Student: The target is a bacterial protein containing a pyridoxamine 5'-phosphate oxidase N-terminal domain. Its site combines hydrophobic strand residues with neighbouring loops and helices.

Target: MKDIRELKARLATLFAEQYFAVLATRSTDRIHTTLVAFAAADDLKTLFVCTPRATRKYSNLKLNPSVSLLVHNSANMATDIRQAMAVTISGDAAEVPENRLEGARRVYLGKQPHMSDFVRSPNTAIIEVAVRRYDVVAHFQDVTILEIREDRIVAP

Starting 63-residue minibinder: SKDAKVAFMVIKQLKKHDADPTEVVGMLEGLLKRVEASGDSPENREAIKQLKASIEKYKSLQN

Modelled complex:
């Protein structure tokens, strides 16, 4: 039986301990992945990333807002398998509109205070990812799905 | 310092993953500035050393 409260706590711990996610975006005919610094909102319904506007990921998400992020605590070493946790986050990316920009910046810099100059540059876009679904893999084979439906986090 | 610990964690994560060199240089330079502002300590000196080496590495990958 899935315990949503425990799963949320484990997600919150993972997101507190990790500073980067692998972000997947798509152009018309190509998929692009890159490492991005991220911040998760406390309610787990939104993630924030920042990107220079002159990047492939920015062009891709403007064309195709459906994105995926991978956050994990595992390394390329076998000793991490027993403690491994990986989460795929599926969601829709959009540039944060001006009326929410200060709040988004505050959440992002709360997690990534070293990124202040980067975030404040006029060449940098702040992106909010509205989470649709978490696919949580823990241990070797334990897969759990959380979805955001009607502003609620549910286990389908 | 806290900034030095963040620097060590970020460098460790970057070694495990490929990342866009241009964005990484920006991130690492921001960390370097914060650690340099955190005072002199053996931990901060080690963080500065590793940050500078990492910045040099990623700058070479931009070309």
């Amino acid at each position: 039986m899935k315990d949503i409260r425990e799963l949320k706590a484990r997600l919150a711990t993972l997101f507190a301990e990790q500073y980067f996610a692998v972000l997947a975006t798509r152009s018309t005919d190509r998929i692009h992945t890159t490492l991005v610094a991220f911040a998760a909102a406390d309610d787990l319904k939104t993630l924030f990333v920042c990107t220079p506007r002159a990047t492939r990921k920015y062009s891709n998400l403007k064309l195709n807002p459906s994105v995926s992020l991978l956050v994990h605590n595992s390394a390329n070493m076998a000793t991490d398998i027993r403690q491994a946790m990986a989460v795929t986050i599926s969601g829709d990316a959009a540039e944060v509109p001006e009326n929410r920009l200060e709040g988004a910046r505050r959440v992002y810099l709360g997690k990534q205070p070293h990124m202040s100059d980067f975030v404040r540059s006029p060449n940098t876009a702040i992106i909010e990812v509205a989470v649709r679904r978490y696919d949580v893999v823990a241990h070797f084979q334990d897969v759990t799905i959380l979805e955001i439906r009607e502003d609620r986090i549910v286990a389908p | 310092s806290k900034d030095a610990k963040v620097a060590f964690m970020v460098i460790k994560q970057l070694k495990k993953h490929d990342a866009d060199p241009t964005e990484v240089v920006g991130m690492l330079e921001g960390l370097l500035k914060r650690v340099e502002a955190s005072g002199d300590s053996p931990e901060n000196r080690e963080a500065i050393k590793q940050l500078k080496a990492s910045i040099e590495k990623y700058k070479s990958l931009q070309n």

Tutor: All structures and binding outcomes here are a model's predictions about the interface, not measurements.

Student: What does Gln13Glu + Gly26Tyr do?

Tutor: In binder helix 1, Gln13 touches target Phe20 and hydrogen-bonds to Tyr19's backbone; Gly26, in helix 2, has no steady partner. The mutant is a better predicted binder and becomes the parent for further substitutions. Glu13 meets target Leu35, while Tyr26 lies against target Asp117 and Phe118. The ring may bury more surface, but neither substitution can be credited alone.

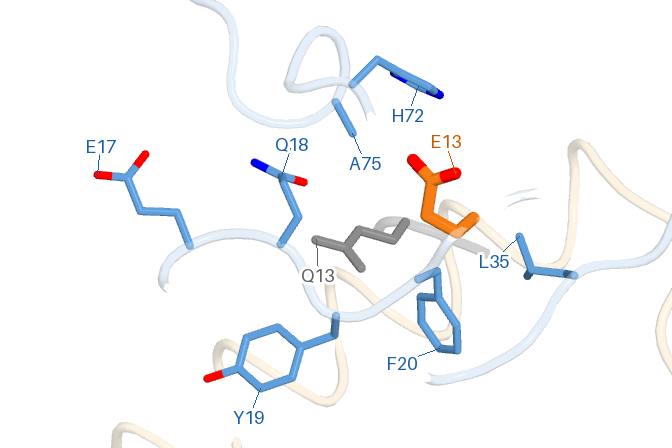
Gln13Glu near target Tyr19, Phe20 and Leu35, with the old side chain gray, the new orange and the target blue. Dashes in these pictures mark polar contacts in a single prediction; some don't hold up in repeat predictions, and the text doesn't count them.

Student: And Glu23Tyr?

Tutor: Glu23, in helix 2, forms a salt bridge with target Lys57 and touches Phe118. The result is a poorer predicted binder. Tyr23 reaches target Val36, Pro52 and Met115, but the binder's loop loses backbone hydrogen bonds. Those and the salt bridge probably outweigh the added packing.

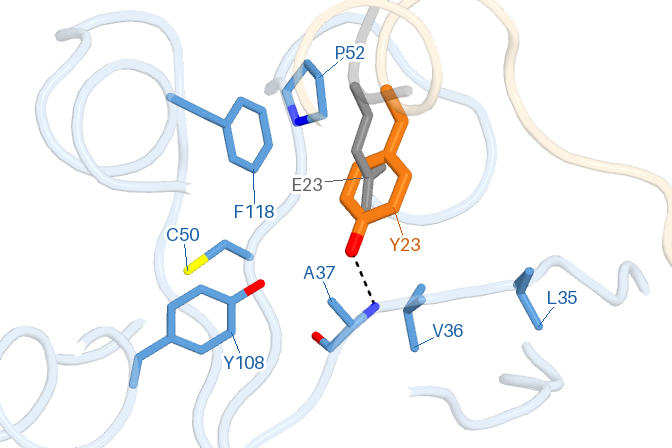
Glu23Tyr near target Val36, Pro52 and Phe118.

Student: What about Lys16Arg + Lys33Ala?

Tutor: Lys16, in helix 1, has no steady contact; Lys33, in helix 2, pairs with target Asp117. Predicted binding is about the same, so the parent stays. Arg16 remains unengaged, and Ala33 touches target His114 in a shifted pose, where gains may offset losses.

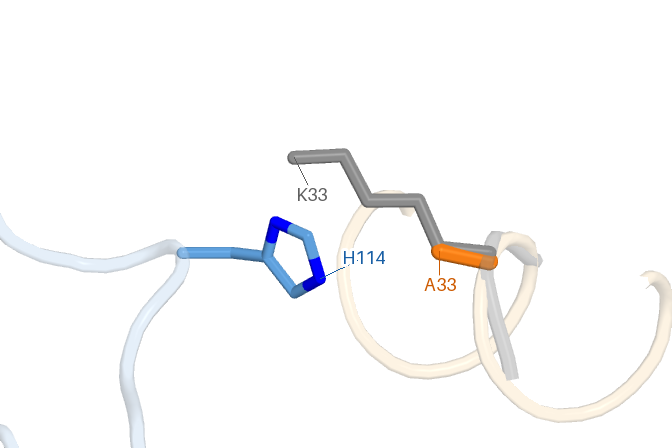
Lys33Ala beside target His114, with the old binder overlaid on the new pose.

Student: How does Asp18Pro fare?

Tutor: Asp18, in the binder's loop, hydrogen-bonds through its backbone to target Thr34 and Leu35. This mutant is a far better predicted binder and is carried forward. Pro18 keeps the Thr34 bond, and the binder shifts, bringing its Met9 against target His72 and Ala75. Proline plausibly stiffens the loop in a useful shape.

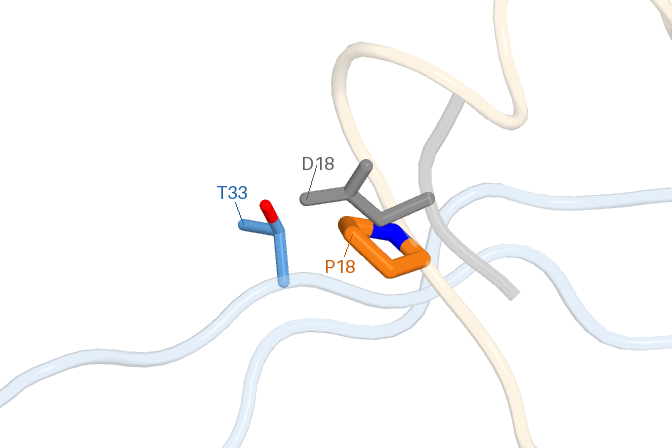
Asp18Pro near target Thr33.

Student: And Gly30Phe?

Tutor: Gly30, in helix 2, grazes target His114. The mutant is a comparable predicted binder and is not kept. Phe30 meets target Tyr19, Phe20 and His114, but lost helix 1 contacts may cancel the gain.

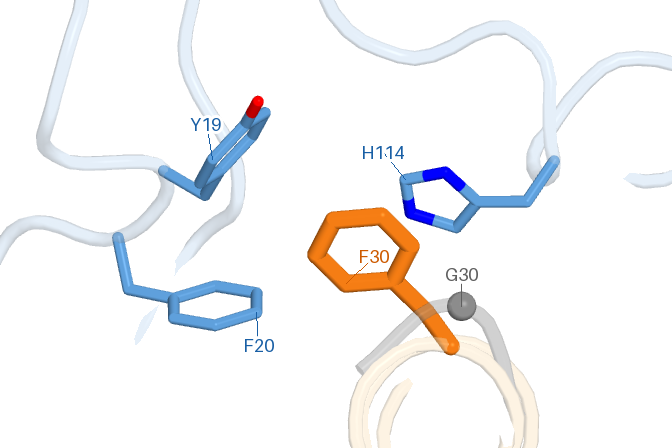
Gly30Phe among target Tyr19, Phe20 and His114.

Student: What about Asp3Glu?

Tutor: Asp3, in helix 1, makes no lasting target contact. Predicted binding is essentially unchanged, and the parent stays. Glu3 finds no partner either, which probably explains it.

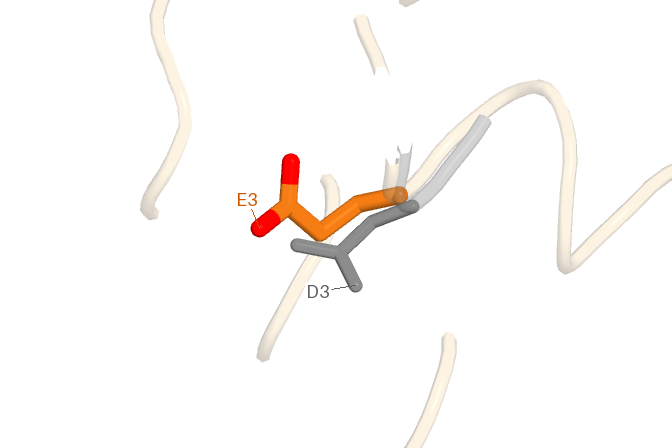
Asp3Glu, with no target residue close enough to draw.

Student: What does Glu23Tyr do in this parent?

Tutor: Here Glu23 touches target Pro52 and Phe118 and pairs with Lys57. Replacing it gives a far poorer predicted binder. Tyr23 contacts target Val36, Met115 and Phe118 and bonds to Ala37's backbone, yet apparently cannot stand in for the carboxylate.

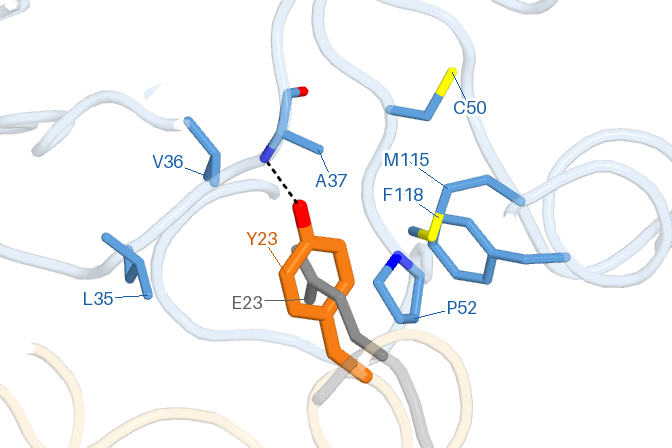
Glu23Tyr near target Val36, Ala37, Met115 and Phe118.

Student: And Leu31Phe?

Tutor: Leu31, in helix 2, rests against target Phe20. The mutant is a much poorer predicted binder. Phe31 touches target His114 instead and the pose moves, suggesting that the ring fits less easily than leucine.

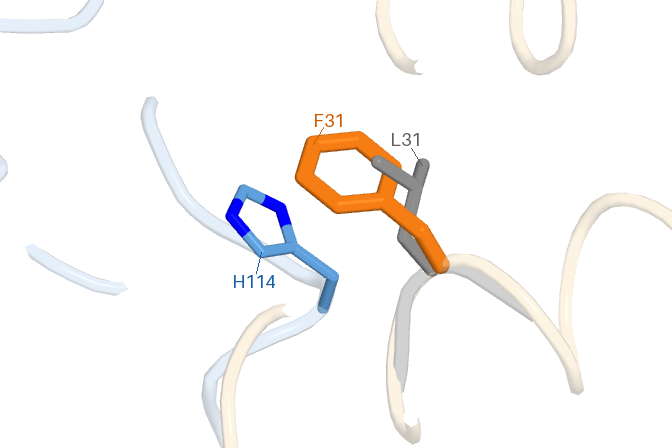
Leu31Phe beside target His114, with the old binder overlaid on the new pose.

Student: What happens with Ala19Ser?

Tutor: Ala19, in the loop, brushes target Thr34, Leu35 and Lys57. Predicted binding holds level, so alanine stays. Ser19 hydrogen-bonds to target Thr34 and Leu35's backbone, perhaps only repaying the cost of shedding water.

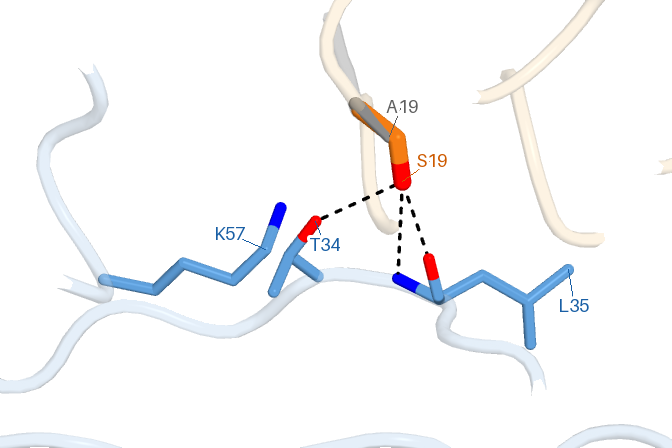
Ala19Ser near target Thr34, Leu35 and Lys57.

Student: And His17Gly?

Tutor: His17, in the loop, contacts target Val22, Thr33, Thr34 and Leu35, hydrogen-bonding to Thr33 and Leu35. Glycine gives a better predicted binder, the new parent. Gly17 only skims Leu35, but the pose shifts, and binder Val6, Met9 and Val10 settle against target Tyr19. Removing the side chain may let helix 1 seat better.

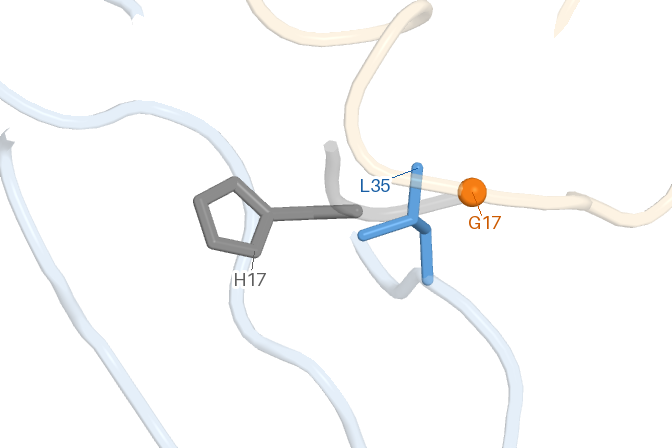
His17Gly beside target Leu35, with the old binder overlaid on the new pose.

Student: How about Glu13Gln + Gly17His?

Tutor: Glu13 now lies against target Gln18, Tyr19 and Phe20, bonding to the backbone of the latter two; Gly17 hardly reaches target Leu35. The pair makes a far poorer predicted binder. His17 regains target Thr33, Thr34 and Leu35, while Gln13 trades the backbone bonds for one to Gln18. That trade may hurt, though the effects cannot be separated.

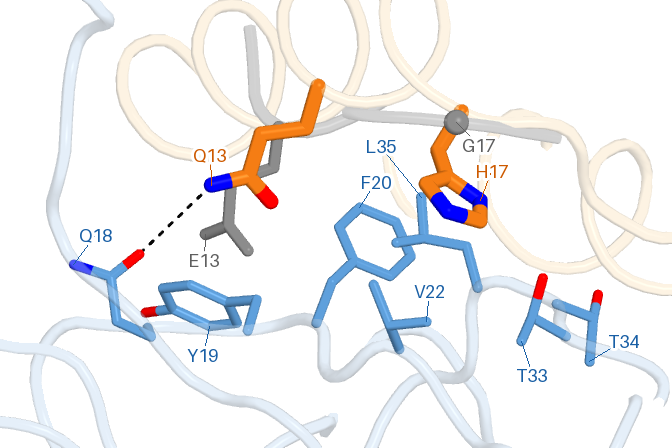
Glu13Gln + Gly17His near target Gln18, Phe20, Thr33 and Leu35.

Student: And Leu14Arg?

Tutor: Leu14, in helix 1, leans on target Phe20. This is a much poorer predicted binder. Arg14 touches target Phe20 and Leu35, but binder Glu13 loses its bond to target Tyr19. A charge probably suits this hydrophobic patch badly.

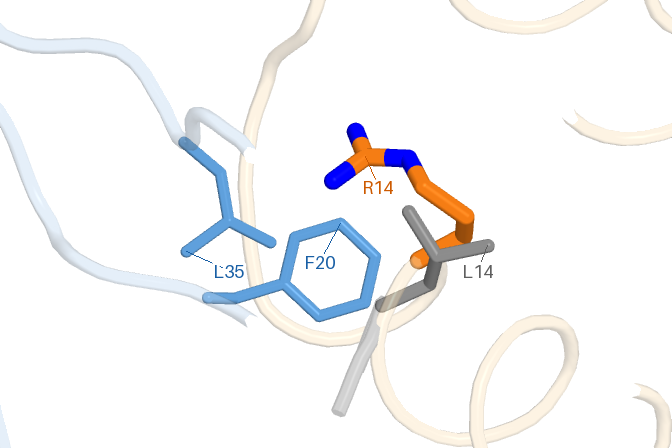
Leu14Arg near target Phe20 and Leu35.

Student: What does Lys16Glu + Leu31Phe do?

Tutor: Lys16 now touches target Leu35 and His72, bonding to Gln18 and His72's backbone; binder Leu31 meets target His114. A far poorer predicted binder results. Phe31 retains His114, whereas Glu16 disengages. Losing lysine's contacts may matter, but Leu31Phe alone is already costly in an earlier parent.

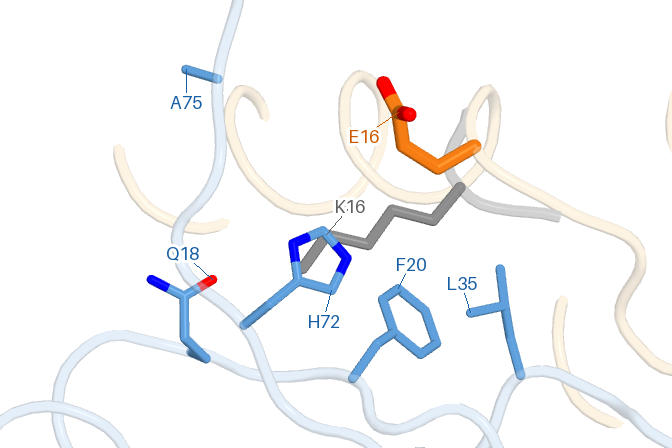
Lys16Glu near target Gln18, Leu35 and His72.

Student: And Glu23Phe + Tyr26Ser?

Tutor: Glu23 now bonds to target Ala37's backbone and touches Phe118; binder Tyr26 covers target Asp117 and Phe118. The mutant is a poorer predicted binder. Phe23 contacts target Phe20, Ala37, Met115 and Phe118, while Ser26 scarcely reaches Phe118. The missing hydrogen bond, the missing tyrosine ring or both could be responsible.

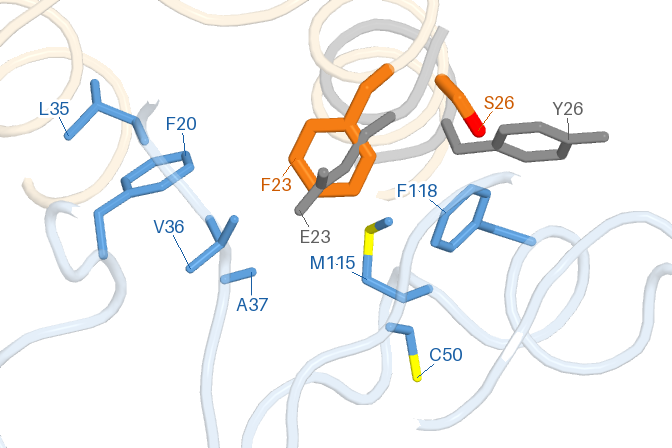
Glu23Phe + Tyr26Ser near target Phe20, Ala37, Met115 and Phe118.

Student: What about Glu13Tyr?

Tutor: Glu13 holds the backbone of target Tyr19 and Phe20. Tyrosine yields a far poorer predicted binder. It bonds to target Gln18 and touches Phe20, but the backbone bonds vanish. A carboxylate likely suits those backbone amides better.

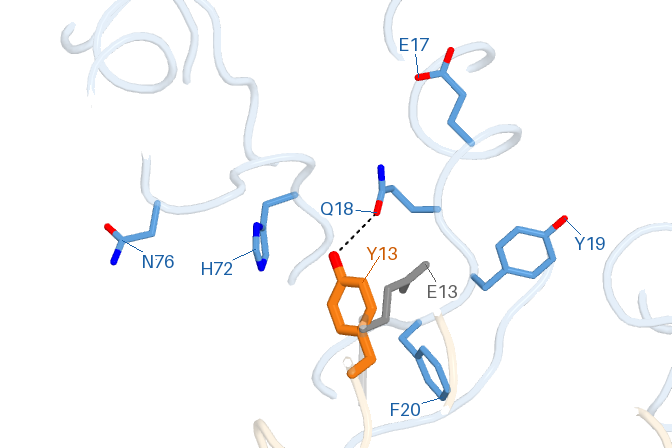
Glu13Tyr near target Gln18, Tyr19 and Phe20.

Student: And Pro18Val?

Tutor: Pro18's backbone bonds to target Thr34 and Leu35. With valine, the design is a poorer predicted binder. Both bonds survive, yet helix 1 loses contacts with target Gln18 and Tyr19, again suggesting that proline helps by shaping the loop.

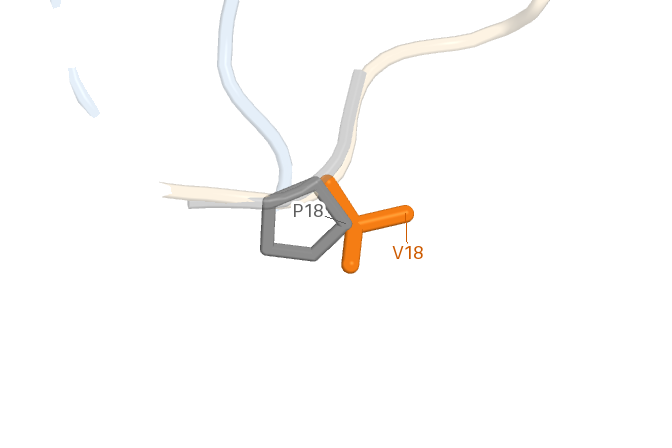
Pro18Val, with no target residue close enough to draw.

Student: How does Ala19Gly + Arg34Glu fare?

Tutor: Ala19 lightly touches target Thr34 and Leu35; Arg34, in binder helix 2, lies on target Pro113 and His114. The mutant is a far poorer predicted binder. Gly19 keeps the light contacts, while Glu34 bonds to His114's backbone but leaves Pro113. A looser loop or the charge reversal could explain it.

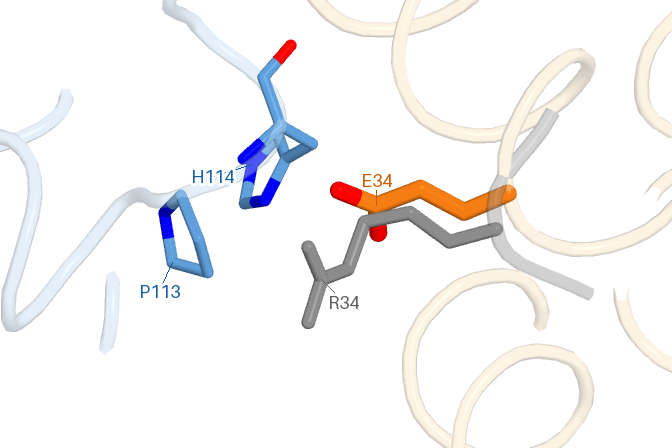
Arg34Glu near target Pro113 and His114.

Student: And Glu23Ala?

Tutor: Glu23 engages target Ala37's backbone and Phe118. Shortening it produces a much poorer predicted binder. Ala23 keeps only Phe118, and helix 1 loses contacts too. Since small and aromatic replacements both fall short, glutamate's polar end probably matters.

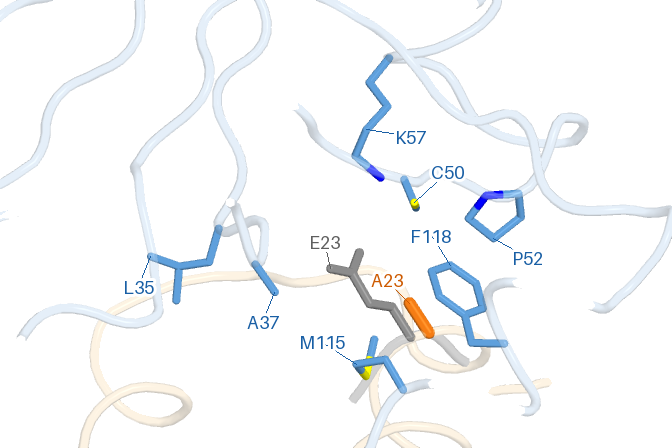
Glu23Ala near target Ala37, Lys57 and Phe118.

Student: Which design is best overall?

Tutor: The one carrying Gln13Glu + His17Gly + Asp18Pro + Gly26Tyr. It is a far better predicted binder than the start, with a confidently modelled interface.

Its sequence: SKDAKVAFMVIKELKKGPADPTEVVYMLEGLLKRVEASGDSPENREAIKQLKASIEKYKSLQN

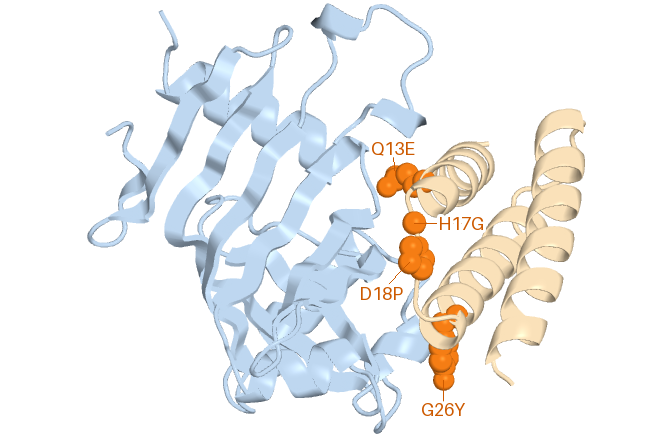
The final complex, with the target pale blue, the binder pale orange and substituted side chains as orange spheres.

Student: So what does this target want?

Tutor: On binder helix 1, the predictions favor hydrophobic residues at 6, 9, 10 and 14 against target Tyr19 and Phe20, with Glu13 bonding to that backbone and Lys16 reaching target Gln18 and His72. In the binder's loop, they favor Gly17 and Pro18. On helix 2, they favor Glu23 by target Ala37 and, though never changed alone, Tyr26 over target Phe118, with binder Met27, Leu31 and Arg34 around target His114.

They disfavor arginine at binder position 14, aromatics at 13, 23 or 31, alanine at 23 and valine at 18. Added contacts bring little predicted benefit when they cost the ones that seem to position the binder.